Substitutions in a minibinder against a DUF211 domain-containing protein

The target is a DUF211 domain-containing protein from Gammaproteobacteria.

Target sequence: MTHIKRLLLDILKPHHPDVIDFSKALARTGNCQVRLTVAEIDARTETLQVEIKGDSIDYEQIQAAIAEMGASIHSIDVVEVEHNAADRD

Starting binder sequence: GPLPVTFERVDNGDDVFGRIKFRPEAFGRPLSARDRREVRRAMREATEFLLEYGLRPAARELAEQWAEAARRDAEFRRVAERLLRRAQ

All structures and binding effects described here are computed predictions, and none has been measured.

1. When E61->R is modeled, the complex is greatly stabilized relative to the starting design. In binder helix 3, E61 lies against target Y59 and I76; arginine keeps the I76 contact and hydrogen-bonds to the backbone of target I73. Binder L62 also gains contact with target V79, and binder Q65 with target I76. Arginine's reach probably helps, and a positive charge may suit this acidic target. The variant becomes the incumbent, the best design so far, on which the next substitution is made.

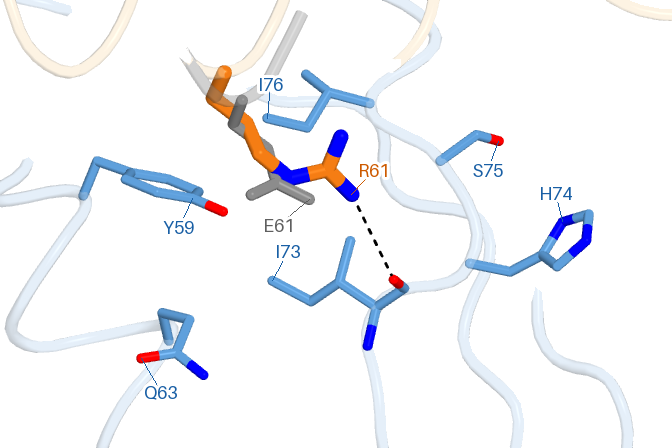
E61->R, with the old side chain in gray, the new one in orange, and target residues including Y59, I73 and I76 in blue. Each close-up shows one of several predicted models, with close polar atoms joined by dashes; a bond that most other predictions lack is treated as absent in the text.

2. The I20->Q variant is predicted to perform far worse than the incumbent. Position 20 sits in binder strand 2, which pairs with a target strand, and either residue makes a backbone hydrogen bond with target V79. Since that bond survives, the likely cost is placing a polar amide in hydrophobic surroundings.

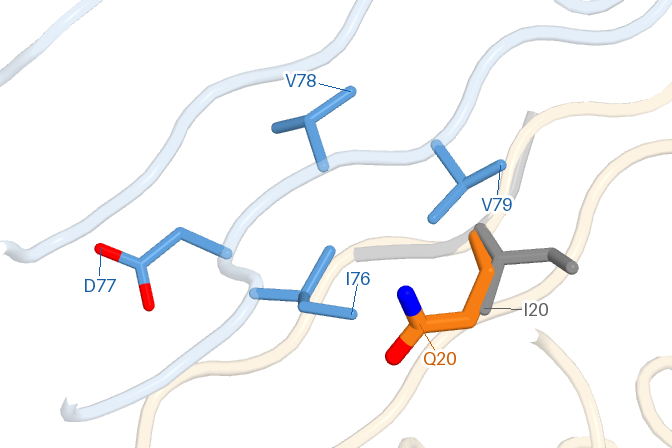
I20->Q beside target residues I76 through V79.

3. The predicted binding outcome for Q65->T is a large loss. From helix 3, Q65 rests on target I76 and hydrogen-bonds to its backbone, whereas threonine only grazes target H74 and S75. Binder F22 also loses its packing against target S75 and D77, as does binder L62 against target V79. Threonine is polar too, but apparently too short to supply the bond.

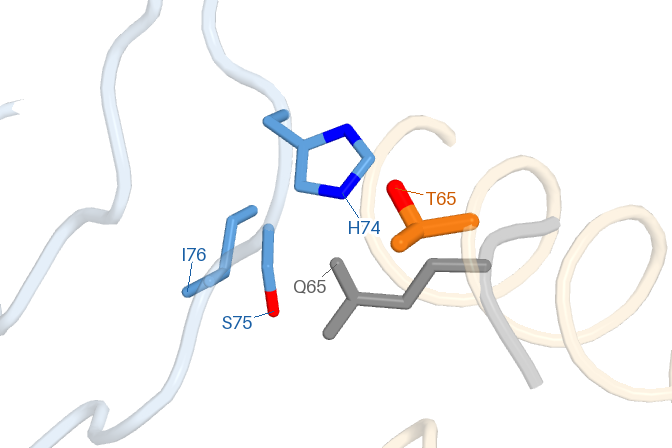
Q65->T with target H74, S75 and I76.

4. For I20->M, the computed consequence for complex formation is a large loss. The backbone bond to target V79 again persists, so the contacts offer no clear explanation. Methionine is hydrophobic, which means polarity alone cannot account for both results at this position. Both replacements are flexible and lack isoleucine's beta branch, a shape that favors strands and may matter here.

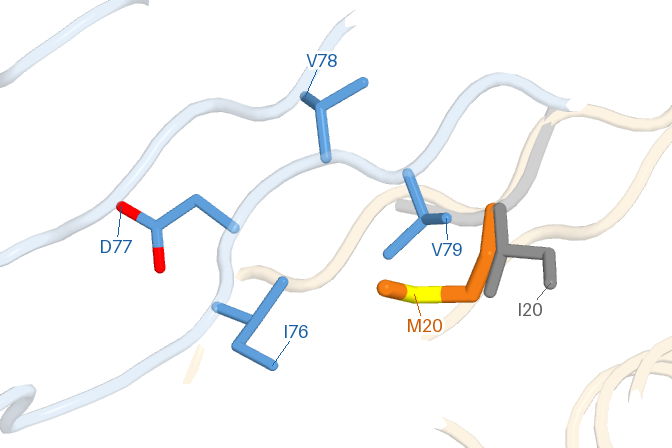
I20->M beside target I76, D77, V78 and V79.

5. Modeling K21->V stabilizes the complex. In strand 2, lysine makes only glancing contact with target D77 and V78, while valine settles against V78. The benefit plausibly comes from pairing hydrophobic side chains across neighboring strands, along with valine's preference for strand geometry. V21 joins R61 in the incumbent.

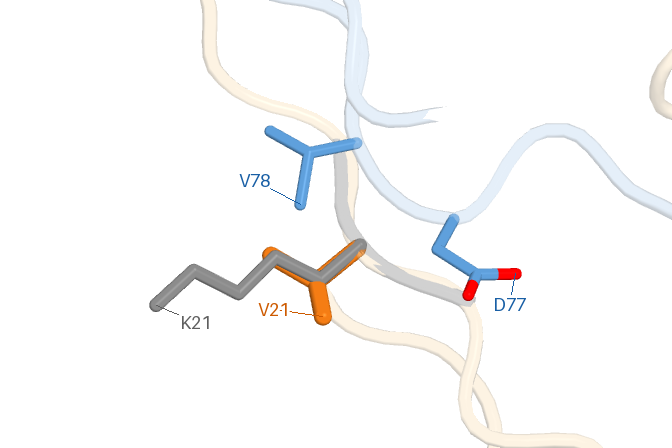
K21->V with target D77 and V78.

6. Against the target, the Y53->T variant is expected to perform far worse than the incumbent. Y53, in helix 2, spans target T2 and H83, but threonine reaches only T2. The aromatic ring seems to matter because it is large enough to bridge residues from opposite ends of the target sequence.

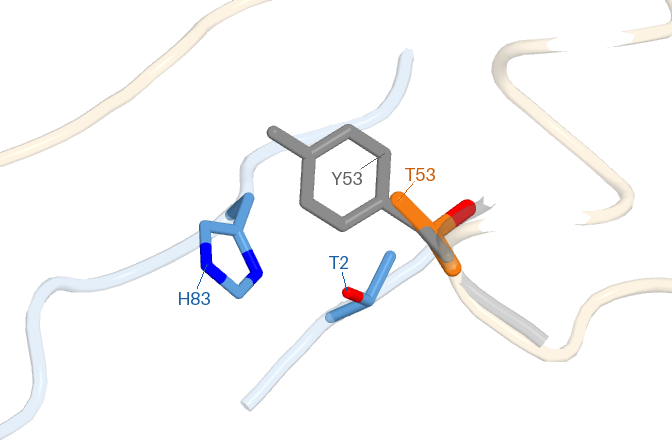
Y53->T with target T2 and H83.

7. Compared with the incumbent, the predicted outcome for F17->K is a wash. This strand 2 side chain trades contact with target E80 for contact with target E82. Lysine might look well suited to these acidic neighbors, but no salt bridge appears in the model, and F17 stays.

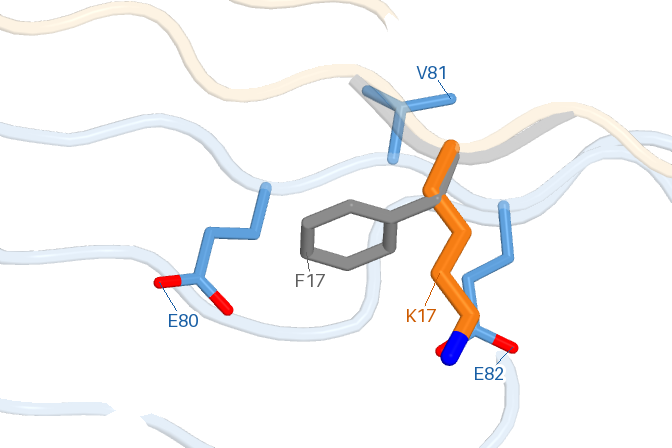
F17->K along target E80, V81 and E82.

8. Y53->N brings a large loss in predicted complex formation. Asparagine keeps the contact with target T2 and even adds a hydrogen bond to it, yet it gives up target H83, just as threonine does. Together, the two rounds suggest that a small polar residue cannot replace the ring's broad surface.

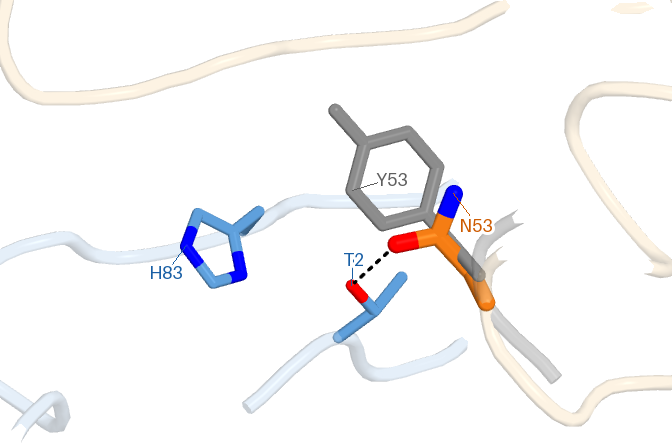
Y53->N near target T2 and H83.

9. When F22->L is modeled, the complex is destabilized. Leucine preserves the backbone hydrogen bond between strand 2 and target D77, but loses the packing that phenylalanine provides against target S75 and D77. A flat ring probably covers this stretch of strand better than a smaller aliphatic group can.

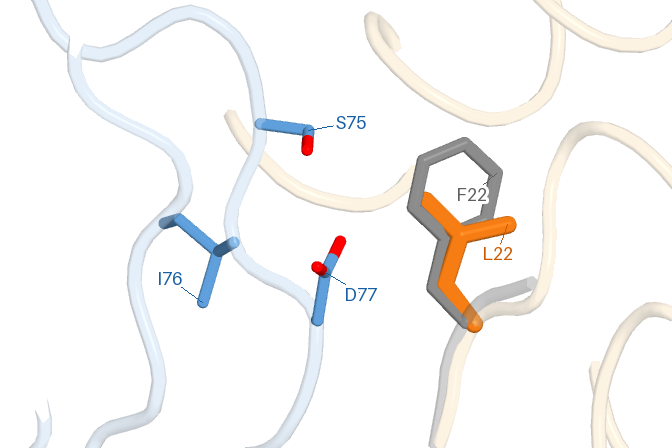
F22->L with target S75, I76 and D77.

10. The R61->H variant performs far worse than the incumbent in the prediction. Histidine lies against target Y59 and hydrogen-bonds to target Y59 and Q63, giving up arginine's bond to the I73 backbone and its contact with I76. Binder L62 also loses target V79. Like the original glutamate, histidine engages Y59, which suggests that reaching the target strand is worth more here than bonding to the target helix.

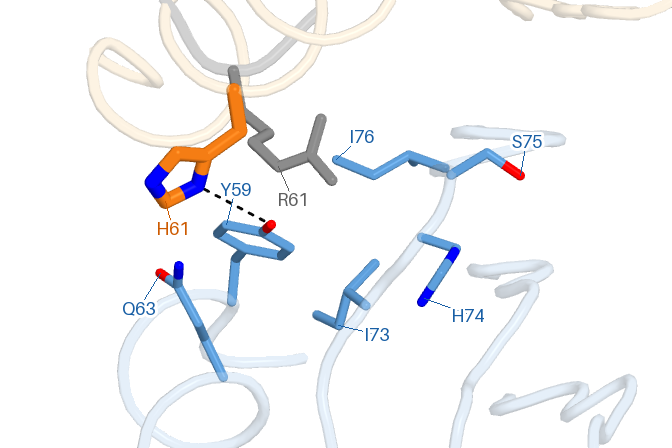
R61->H among target Y59, Q63, I73 and I76.

11. The computed binding outcome for A58->L is a gain. Alanine, in helix 3, has no lasting contact with the target, while leucine reaches both Y59 in the target helix and V79 in the target strand. The larger side chain probably fills hydrophobic space that a methyl group leaves open. L58 is carried forward with V21 and R61.

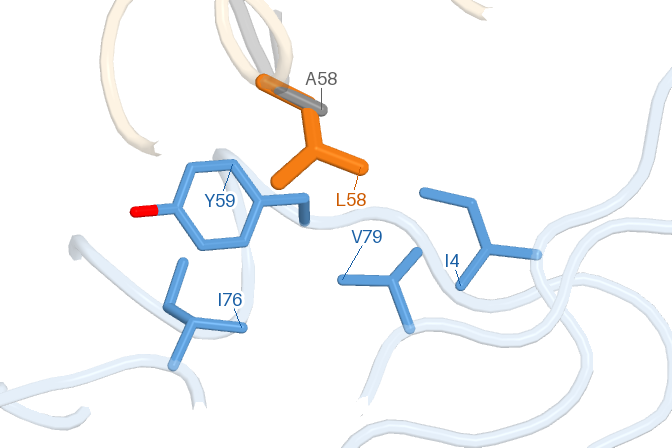
A58->L with target I4, Y59, I76 and V79.

12. L58->V makes no appreciable difference to predicted complex formation. Valine touches the same target residues, Y59 and V79. The position seems to reward a hydrophobic group larger than alanine without demanding one exact shape, and the incumbent keeps L58.

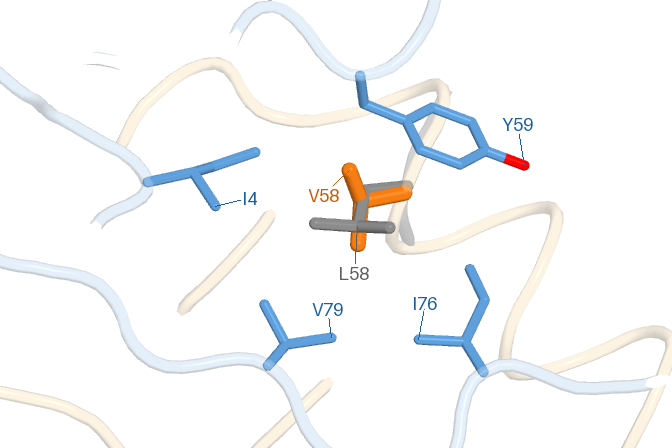
L58->V among target I4, Y59, I76 and V79.

13. Modeling F22->Y leaves the complex essentially unaffected. Tyrosine retains both the packing against target S75 and D77 and the backbone bond to D77. Set beside leucine in round 9, this points to the aromatic ring as the useful feature, with the hydroxyl adding little. F22 remains.

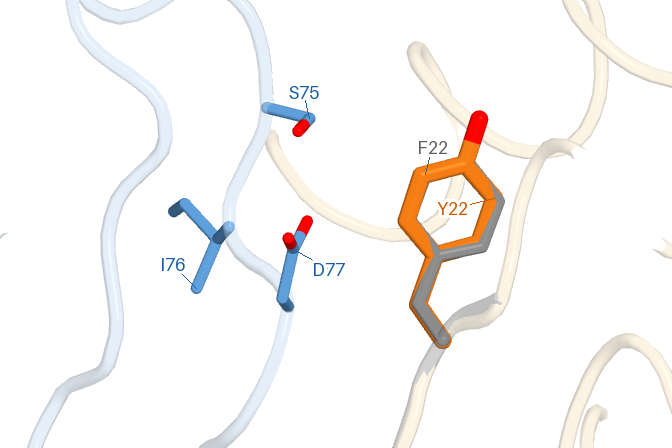
F22->Y beside target S75, I76 and D77.

14. The D14->N variant is predicted to perform on par with the incumbent. In the loop before strand 2, aspartate only brushes target H83 and A85, while asparagine forms a main-chain hydrogen bond with A85. A bond between loops at the edge of the interface may be too exposed or mobile to add much. D14 is kept.

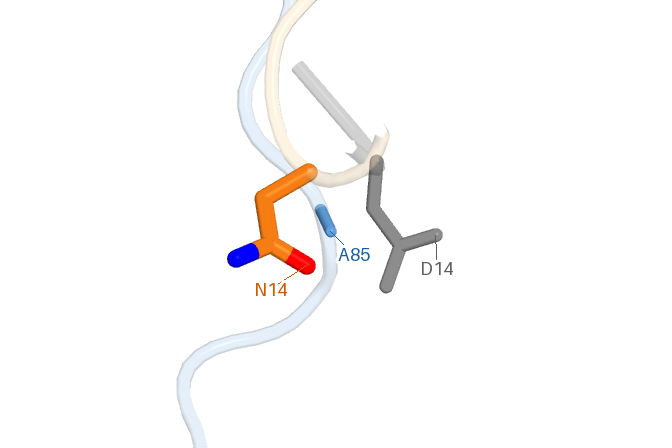
D14->N with target A85.

15. The modeled binding outcome for P24->I is a wash. In helix 1, proline skims target D77, and isoleucine skims target H74 instead. Neither makes substantial contact, so the added hydrophobic surface presumably has little to rest on, and P24 stays.

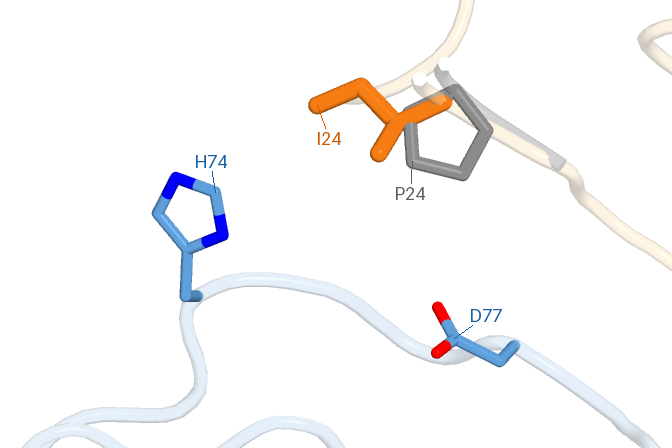
P24->I with target H74 and D77.

16. For L62->V, predicted complex formation is about unchanged. From helix 3, leucine contacts target I76 and V79, whereas valine has no persistent target contact. The contacts do not explain this tolerance, a reminder that visible packing need not contribute much. The incumbent retains L62.

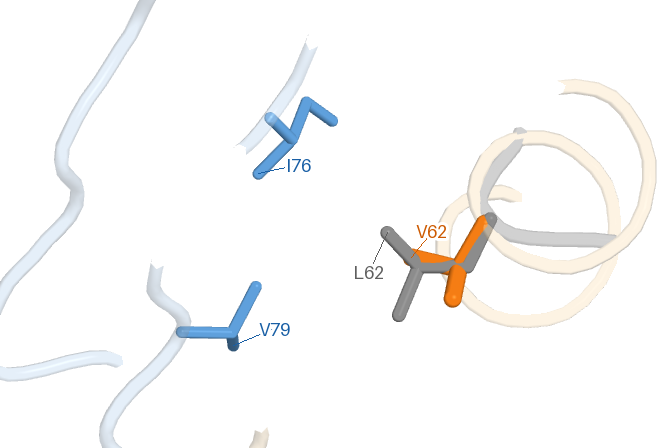
L62->V with target I76 and V79.

17. When L55->I is modeled, the stability of the complex hardly changes. From the loop between helices 2 and 3, either isomer sits against target T2, I4 and V81. Similar hydrophobic bulk appears to serve equally well despite the different branching, and L55 stays.

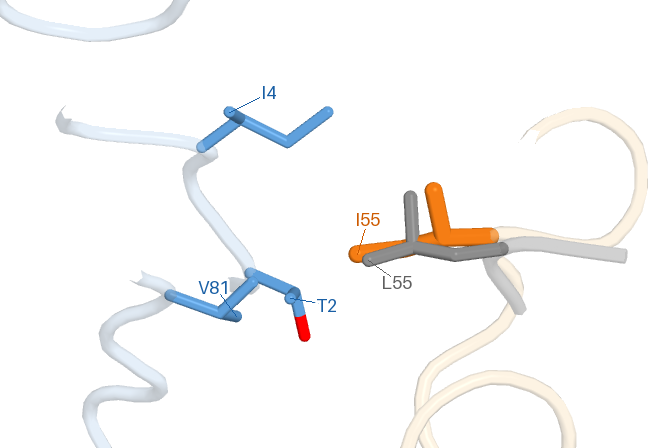
L55->I with target T2, I4 and V81.

The best design overall is the incumbent from round 11, which carries K21->V/A58->L/E61->R. It is predicted to bind far better than the starting design, and its interface is modeled with confidence.

Final binder sequence: GPLPVTFERVDNGDDVFGRIVFRPEAFGRPLSARDRREVRRAMREATEFLLEYGLRPLARRLAEQWAEAARRDAEFRRVAERLLRRAQ

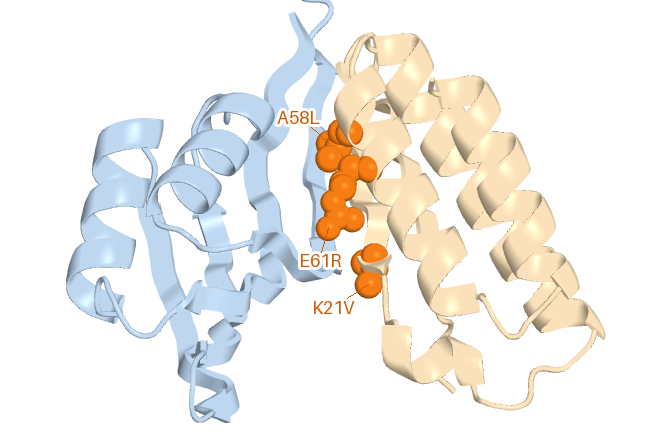
The whole final complex, with the target in pale blue, the binder in pale orange and the side chains of K21->V/A58->L/E61->R as orange spheres.

The predictions favor a binder that pairs a strand with the target's, through backbone hydrogen bonds from binder V16, G18, I20 and F22 to target H83, V81, V79 and D77, respectively. Side chains matter even when those bonds hold. Along this binder strand, the preferred residues are isoleucine at 20, valine at 21 against target V78, and an aromatic ring at 22 over target S75 and D77.

In the binder helices, the predictions favor long polar side chains that reach the target backbone: arginine at 61, bonding to I73 and H74 in the final model, and glutamine at 65, bonding to I76. They also favor leucine or valine at 58, against target Y59 and V79, and tyrosine at 53, bridging target T2 and H83. Binder positions 14, 17, 24, 55 and 62 each tolerate the one alternative tried.

The binder residues to avoid, by these predictions, are glutamine or methionine at 20, lysine at 21, leucine at 22, small polar residues at 53, alanine at 58, glutamate or histidine at 61, and threonine at 65. At 53 and 61 in particular, a new hydrogen bond is not predicted to make up for losing the reach of the larger side chain.